The binder, a 78-residue minibinder, covers a largely nonpolar helical surface and an adjoining acidic stretch of loop and strand on an SsgA family sporulation/cell division regulator from Nonomuraea typhae. All structures here are models, and every effect on binding is a prediction drawn from them, not a measurement.

Target sequence: MREVTISQGLTMWTARHGDGGLHAWLHFDVDEPFEVELELLLDGSTFVSWVFDRSLLARGAEEPAGEGRVRIAPHVVPGFLLLELYLAGEGAEPIRCSASALVIADFVARTHVAAPLELAEGLAAVELEDFLVGLLGEGAA

Starting binder sequence: SYPELAQRRLKAVLEEKGQQFELEDDETVVIIELEDGEVRFGFRPADSDPDDYEATPISEMSASQVYRAVLSAARMLR

Co-folded model of the target and the binder:
């Protein structure tokens, strides 16, 4: 059980969804401070998720950006982001949807309060140095 | 940024100690190599041809990807 997690619910709207959109959640864990998880509830009660660098949410809000199976861009409608979410499997069409830019920006801001980038990079640097010490065979004691 | 730090630190080690490190467990080999001034991470099955892998330069990786690659390699040292 992780000590600190942040979860934010949001609605994702598609062109083909004729009602209130899809339920989704963004998750952040302080112990995995570079990444976020986007979880989406599809029709038929199936959950799918994508894990990507939390910086993608900020970059995609300013200009088109991608990482692996996730693409994010500003929507032509102010206040929204466009997302393309690729499912595992050959030939599948991505899920193309939009979500509130403000909700996503607030989530990103909360992740930086809980785990500032300097803290995340400091923890990663310690792990890197421990690895390098072990790799070179020098004992730390 | 963390990817830039990892690039600098691993490059310095690779330049002093050799152009490549391999770390493995029962299933996977992690390759860390220096090519054209860039540090690259590669992964292959442990029972595969040693040359049968593709490596990705740190400049094409996100912070989360570099972090996970380093942790994976570190676990193999144990």
């Amino acid at each position: 059980m992780r000590e600190v997690t942040i979860s934010q619910g949001l609605t994702m709207w598609t062109a083909r969804h004729g009602d209130g959109g899809l339920h989704a959640w963004l998750h952040f864990d302080v112990d995995e401070p570079f990444e976020v998880e986007l979880e989406l509830l599809l029709d038929g009660s199936t959950f799918v998720s994508w894990v990507f660098d939390r910086s993608l949410l900020a970059r995609g809000a300013e200009e088109p950006a991608g990482e692996g199976r996730v693409r994010i861009a500003p929507h032509v409608v102010p206040g929204f982001l466009l997302l393309e979410l690729y499912l595992a499997g050959e030939g599948a069409e991505p899920i193309r949807c939009s979500a509130s830019a403000l909700v996503i920006a607030d989530f990103v801001a909360r992740t930086h309060v809980a785990a500032p980038l300097e803290l995340a990079e400091g923890l990663a640097a310690v792990e890197l140095e421990d690895f390098l010490v072990g790799l070179l065979g020098e004992g730390a004691a | 940024s963390y990817p830039e730090l990892a690039q600098r630190r691993l490059k310095a080690v690779l330049e002093e100690k050799g152009q490549q490190f391999e770390l493995e467990d029962d299933e996977t080999v992690v390759i860390i190599e220096l090519e054209d001034g860039e540090v690259r991470f590669g992964f292959r099955p442990a029972d595969s041809d040693p040359d049968d892998y593709e490596a990705t330069p740190i400049s094409e990786m996100s912070a989360s990807q570099v972090y996970r690659a380093v942790l994976s390699a570190a676990r193999m040292l144990r």

The binder's two helices and two of its strands lie against the target's F34, L128, F131, L132, L135 and L136, while its second helix also reaches the target's E32, E35 and D53. Mutations always refer to the binder, and each mutant is built on and compared with the running best, initially the starting design.

Y2F+S64A gives a predicted gain and becomes the running best. In the first helix, F2 keeps the tyrosine's contacts with target F34, A124 and L128 and its backbone hydrogen bond to E121. In the second helix, A64 retains the backbone hydrogen bond to target D53 and adds contact with E35. Each mutation removes a hydroxyl near target F34, which may suit that nonpolar ring, but their contributions cannot be separated.

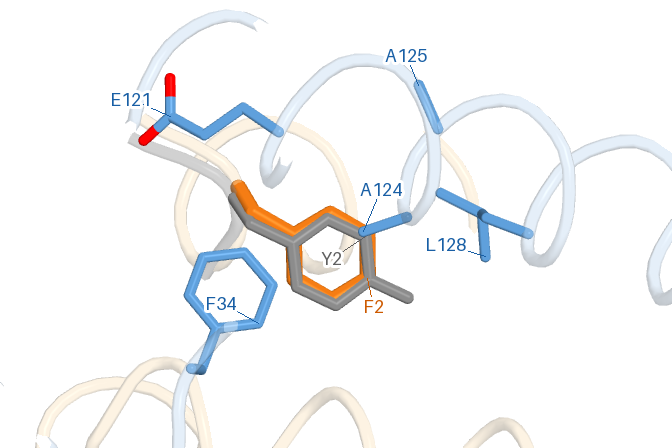
Y2F beside target F34, E121, A124 and L128, with the old side chain gray, the new one orange and target residues blue. Throughout, dashed lines are the polar contacts of just the one model drawn; a bond that most other predictions lack is treated as absent in the text.

F21V+V70Y brings a large predicted loss. On the first strand, valine hardly reaches target L135, which the phenylalanine covered. In the second helix, Y70 still meets target L128 and F131, adds E127 and hydrogen-bonds to the backbone of A124, but binder F2 loses its hold on F34, E121 and L128. The bulky tyrosine may crowd this region, though the shortened residue 21 could also contribute.

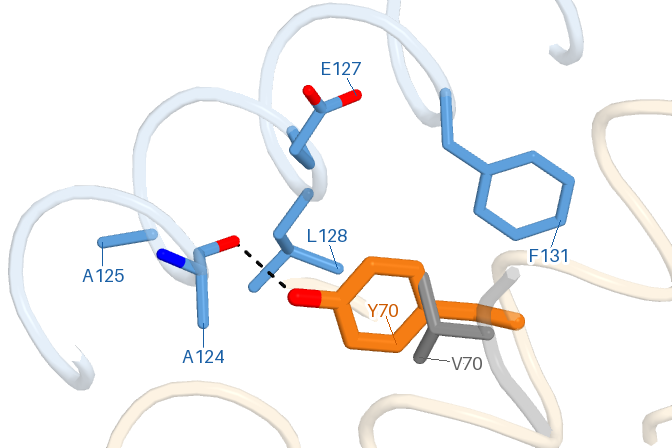
V70Y with target A124, E127, L128 and F131.

With L71I+L77H, both in the second helix, predicted affinity decreases. I71 touches target E127 as leucine did, whereas H77 keeps G134 and L135 but loses F131. A polar imidazole is plausibly a poorer partner for that ring, although isoleucine's weaker preference for helices may matter too.

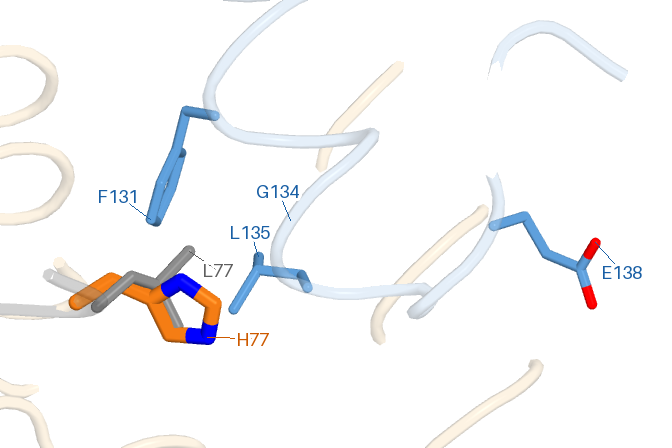
L77H with target F131, G134 and L135.

Predicted binding is sharply reduced by L23Q+R68Y. On the first strand, Q23 sets a polar amide against target F131 in place of leucine. In the second helix, Y68 gives up the arginine's salt bridges to target E32 and E35 and finds no lasting partner. Binder F2 and K17 also lose contacts. Both the nonpolar and the charged parts of the interface appear to suffer.

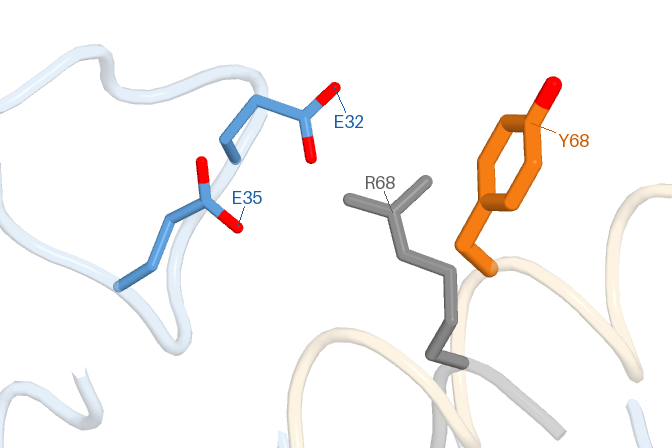
R68Y with target E32 and E35.

F21Y leaves predicted binding essentially unchanged, and the running best stands. The tyrosine ring rests on target L135 as phenylalanine does, so this strand position seems to have room for a hydroxyl.

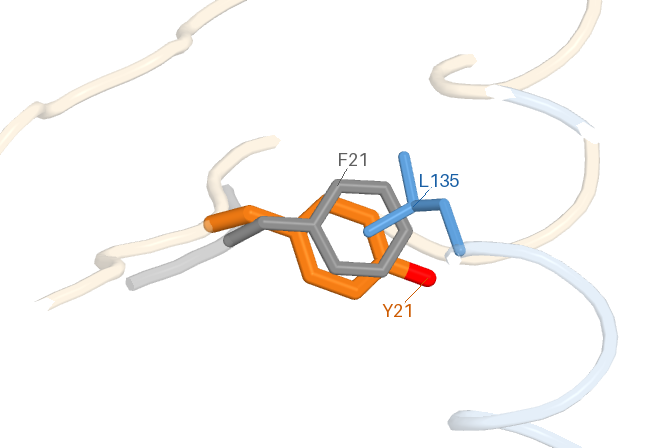
F21Y with target L135.

For A63K+R68H, the result is a predicted loss. At the start of the second helix, K63 forms a salt bridge with target E121 but loses the alanine's backbone hydrogen bond to D53. H68, shorter than arginine and mostly uncharged, bridges neither E32 nor E35 of the target. The new ion pair apparently does not repay what is lost.

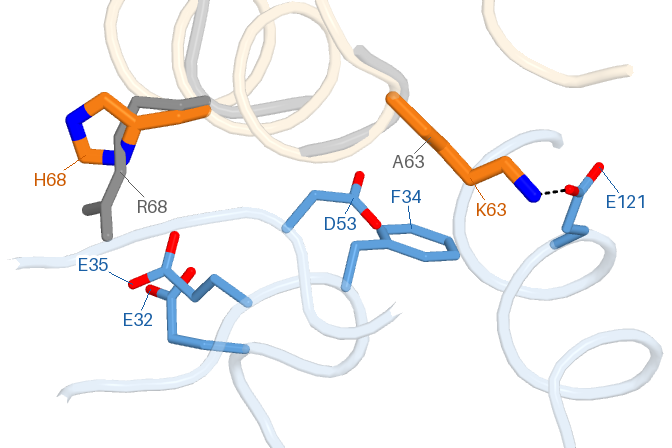
A63K+R68H with target E32, E35, D53 and E121.

Predicted affinity increases with Y67H, which is carried forward. This second-helix residue still lies against target F34, A124 and E127, and the histidine adds a hydrogen bond to E127. A smaller ring able to donate a hydrogen bond may fit better at this boundary between nonpolar and acidic surface. The gain comes even though binder R68 loses its salt bridge to target E32, keeping the one to E35.

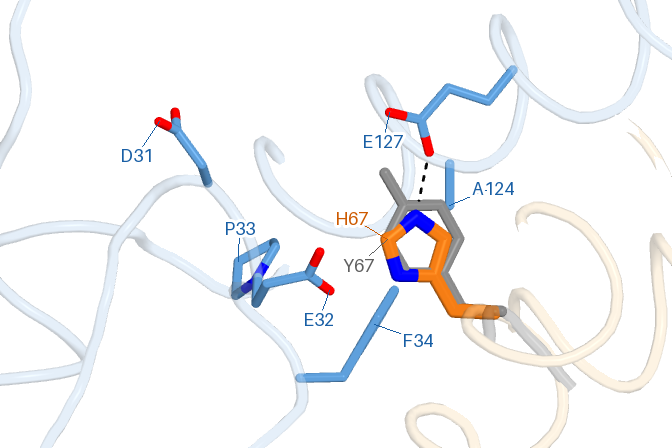
Y67H with target F34, A124 and E127.

F2M+A74N causes a large predicted loss. M2 maintains none of the phenylalanine's contacts, and nearby binder residues L5 and R9 come away from target L128. In the second helix, N74 still touches target F131, but with a polar group where there was a methyl. Either the missing ring or the added amide could be responsible.

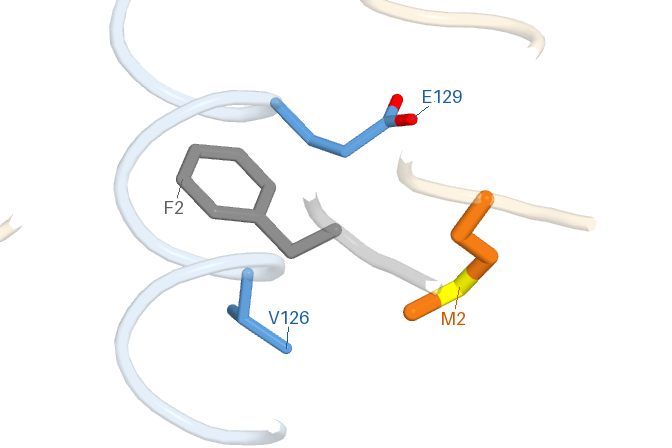
F2M with target V126 and E129, the old binder laid onto the new pose.

Predicted affinity decreases steeply for I32K+A74E. Binder residue 32, on the second strand, loses target F131 on becoming lysine, and E74 brings a carboxylate up to the same ring. The binder shifts on the target, and its F2 leaves F34 and L128. Charged side chains probably fit poorly around this aromatic residue.

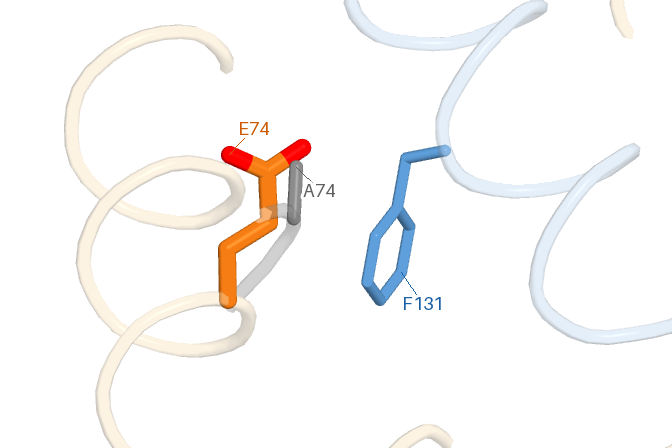
A74E with target F131.

Q65R makes no appreciable difference to predicted binding and is not kept. The glutamine, early in the second helix, lies against target E67, while arginine only grazes it. No salt bridge forms despite the opposite charges.

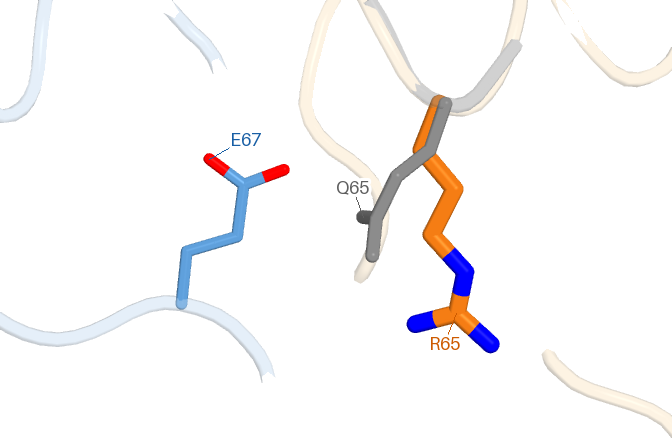
Q65R with target E67.

A large predicted loss follows L10Q+A64V. In the first helix, L10 only brushes target F131 and L132, and glutamine makes no stable contact. V64 loses target E35 and the backbone hydrogen bond to D53, and the binder moves to a different pose. A branched side chain may be too wide at position 64, though L10 could also be supporting the binder's own core.

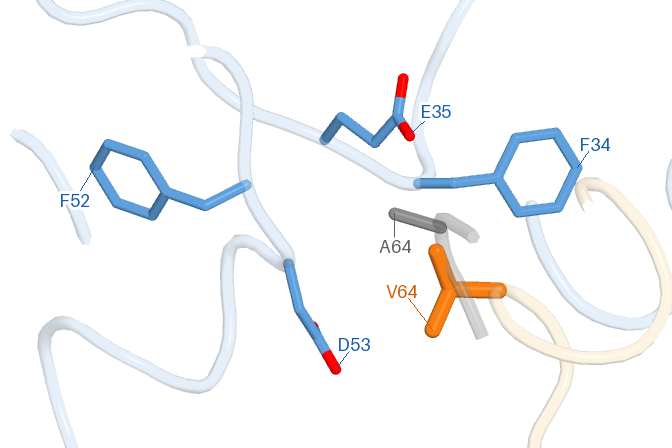
A64V with target F34, E35 and D53.

With L5N, predicted binding is about the same, and the running best remains. Asparagine scarcely reaches target A125 and L128, both of which leucine contacts, and binder F2 loses its backbone hydrogen bond to E121. These first-helix interactions seem to contribute little.

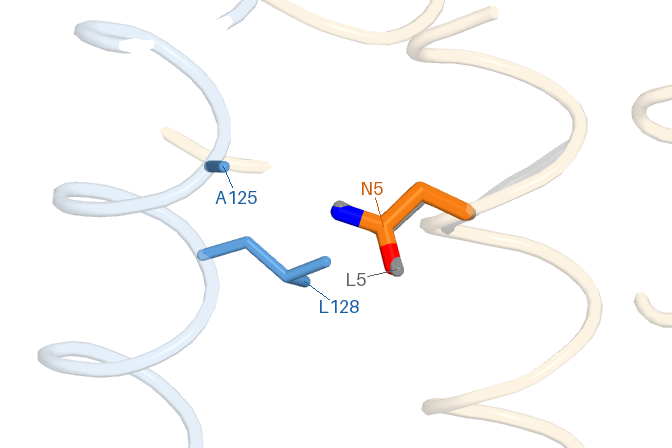
L5N with target A125 and L128.

A63F+L71T yields neither a predicted gain nor a loss, and is set aside. F63 preserves the backbone hydrogen bond to target D53 and extends from F34 to L117 and E121, while T71 nearly loses E127. The effects may offset one another, or both may be small.

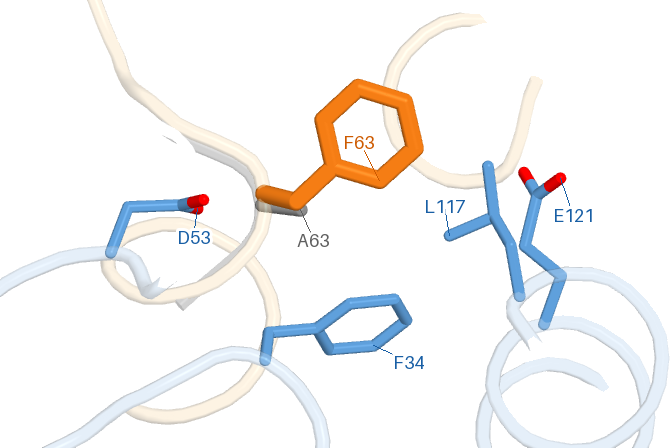
A63F with target F34, D53, L117 and E121.

Predicted binding is improved by A63N+L71R, the new running best. N63 keeps the alanine's contact with target F34 and its backbone hydrogen bond to D53. Where leucine merely touched target E127, R71 forms a salt bridge with it and hydrogen-bonds to the backbone of D31. These bonds make arginine the likelier source of the gain, although neither mutation is tested alone. Binder F2 loses its hydrogen bond to target E121 without preventing the improvement.

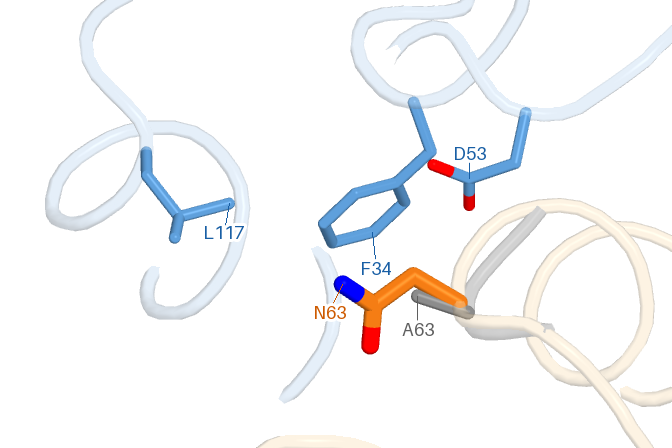
A63N with target F34, D53 and L117.

F21L+E60Q has no clear effect on predicted affinity and is not retained. L21 maintains the contact with target L135, suggesting that a sufficiently long nonpolar side chain can replace the ring. Binder residue 60, in a loop, has no persistent target contact as either glutamate or glutamine.

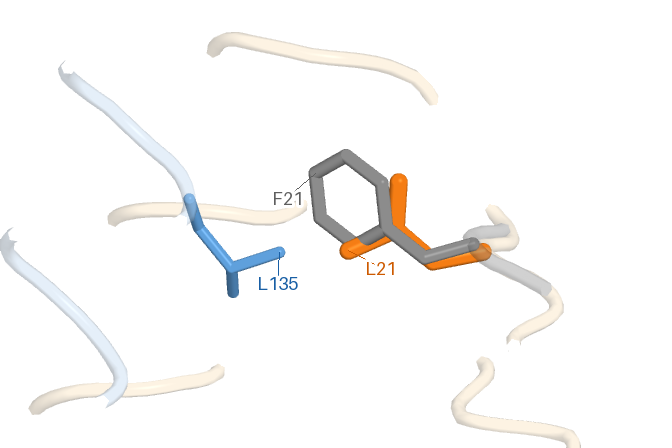
F21L with target L135.

Predicted binding holds level with H67F, so histidine stays. Phenylalanine lacks the hydrogen bond to target E127 but keeps F34 and A124 and also lies against P33, L123 and E127. Broader packing may compensate for the lost bond, which is evidently not essential.

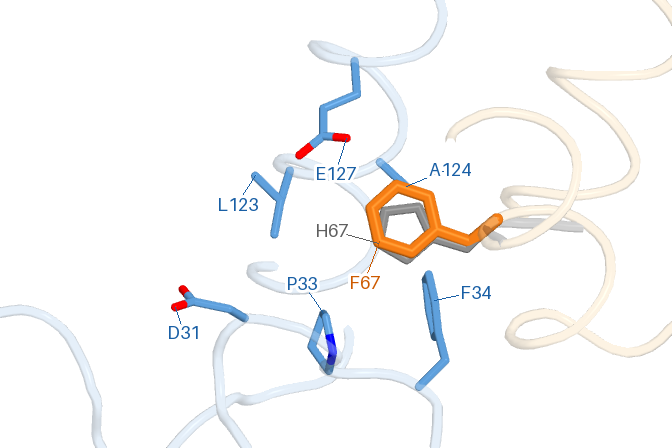
H67F with target P33, F34, L123, A124 and E127.

R9N leaves predicted affinity much as it was and is not adopted. This first-helix residue loses its salt bridge to target E129 and its contact with L128, retaining L132. Binder A6 now meets L128, and L10 meets F131 and L132. Either these contacts compensate or the salt bridge adds little.

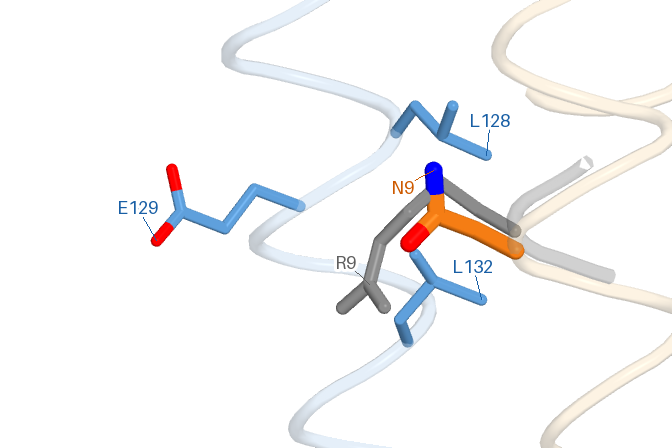
R9N with target L128, E129 and L132.

Under I32E+A74H, predicted binding is greatly reduced. The glutamate at binder position 32 loses target F131, and the larger H74 touches both F131 and D130. Binder L23 also parts from F131, and F2 from F34. As with the earlier mutations at these positions, added polarity or bulk probably disturbs the nonpolar cluster around F131, though no single mutation is isolated.

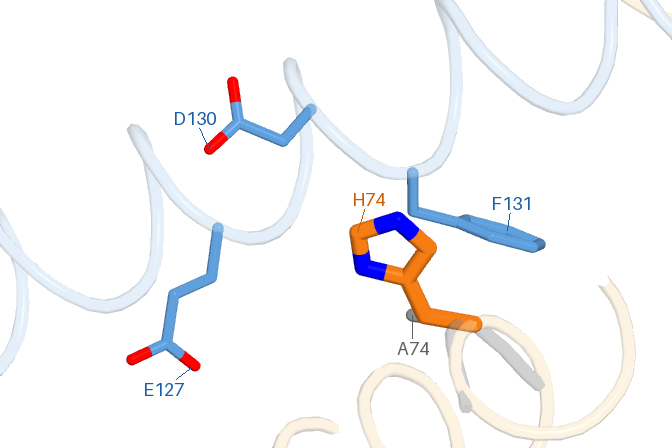
A74H with target E127, D130 and F131.

L5M produces no real change in predicted binding and is not kept. Methionine meets target A125 and L128 just as leucine does, consistent with a tolerant position.

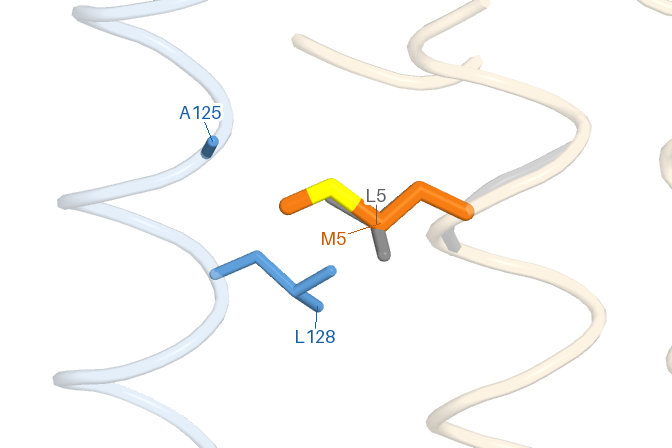
L5M with target A125 and L128.

The best design overall carries Y2F+A63N+S64A+Y67H+L71R. It shows a large predicted gain over the starting design, and its interface is modeled with confidence.

Final binder sequence: SFPELAQRRLKAVLEEKGQQFELEDDETVVIIELEDGEVRFGFRPADSDPDDYEATPISEMSNAQVHRAVRSAARMLR

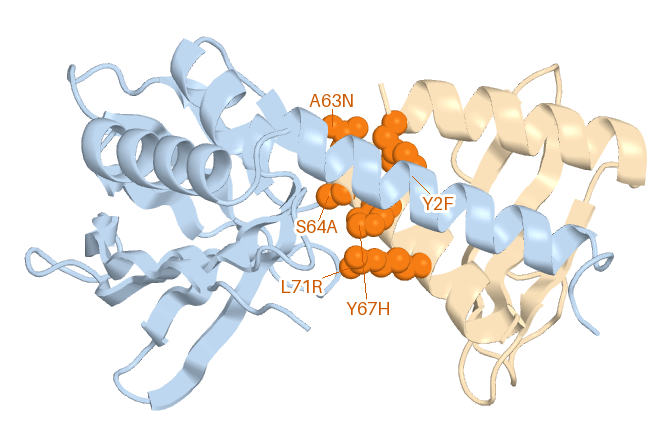
The final complex, with the target pale blue, the binder pale orange and side chains that differ from the start shown as orange spheres.

The predictions favor a binder that keeps the target's exposed nonpolar residues covered. Target F131 is best surrounded by nonpolar side chains, here binder L23, I32, A73, A74 and L77, with a compact V70 beside target L128. Phenylalanine at binder position 2 spans target F34 and L128, while histidine or phenylalanine suits position 67. Position 21 accepts phenylalanine, tyrosine or leucine against target L135. On the acidic side, the models favor arginine at 68 for target E35, arginine at 71 for E127 and the D31 backbone, and a small residue at 64, with the backbones of 63 and 64 bonded to target D53. Binder positions 5, 9, 60 and 65 tolerate the substitutions tried.

The changes to avoid are polar or charged residues around target F131, added bulk at binder positions 64, 70 and 74, and the removal of binder F2 or R68. Each of these cautions is an inference from paired mutations.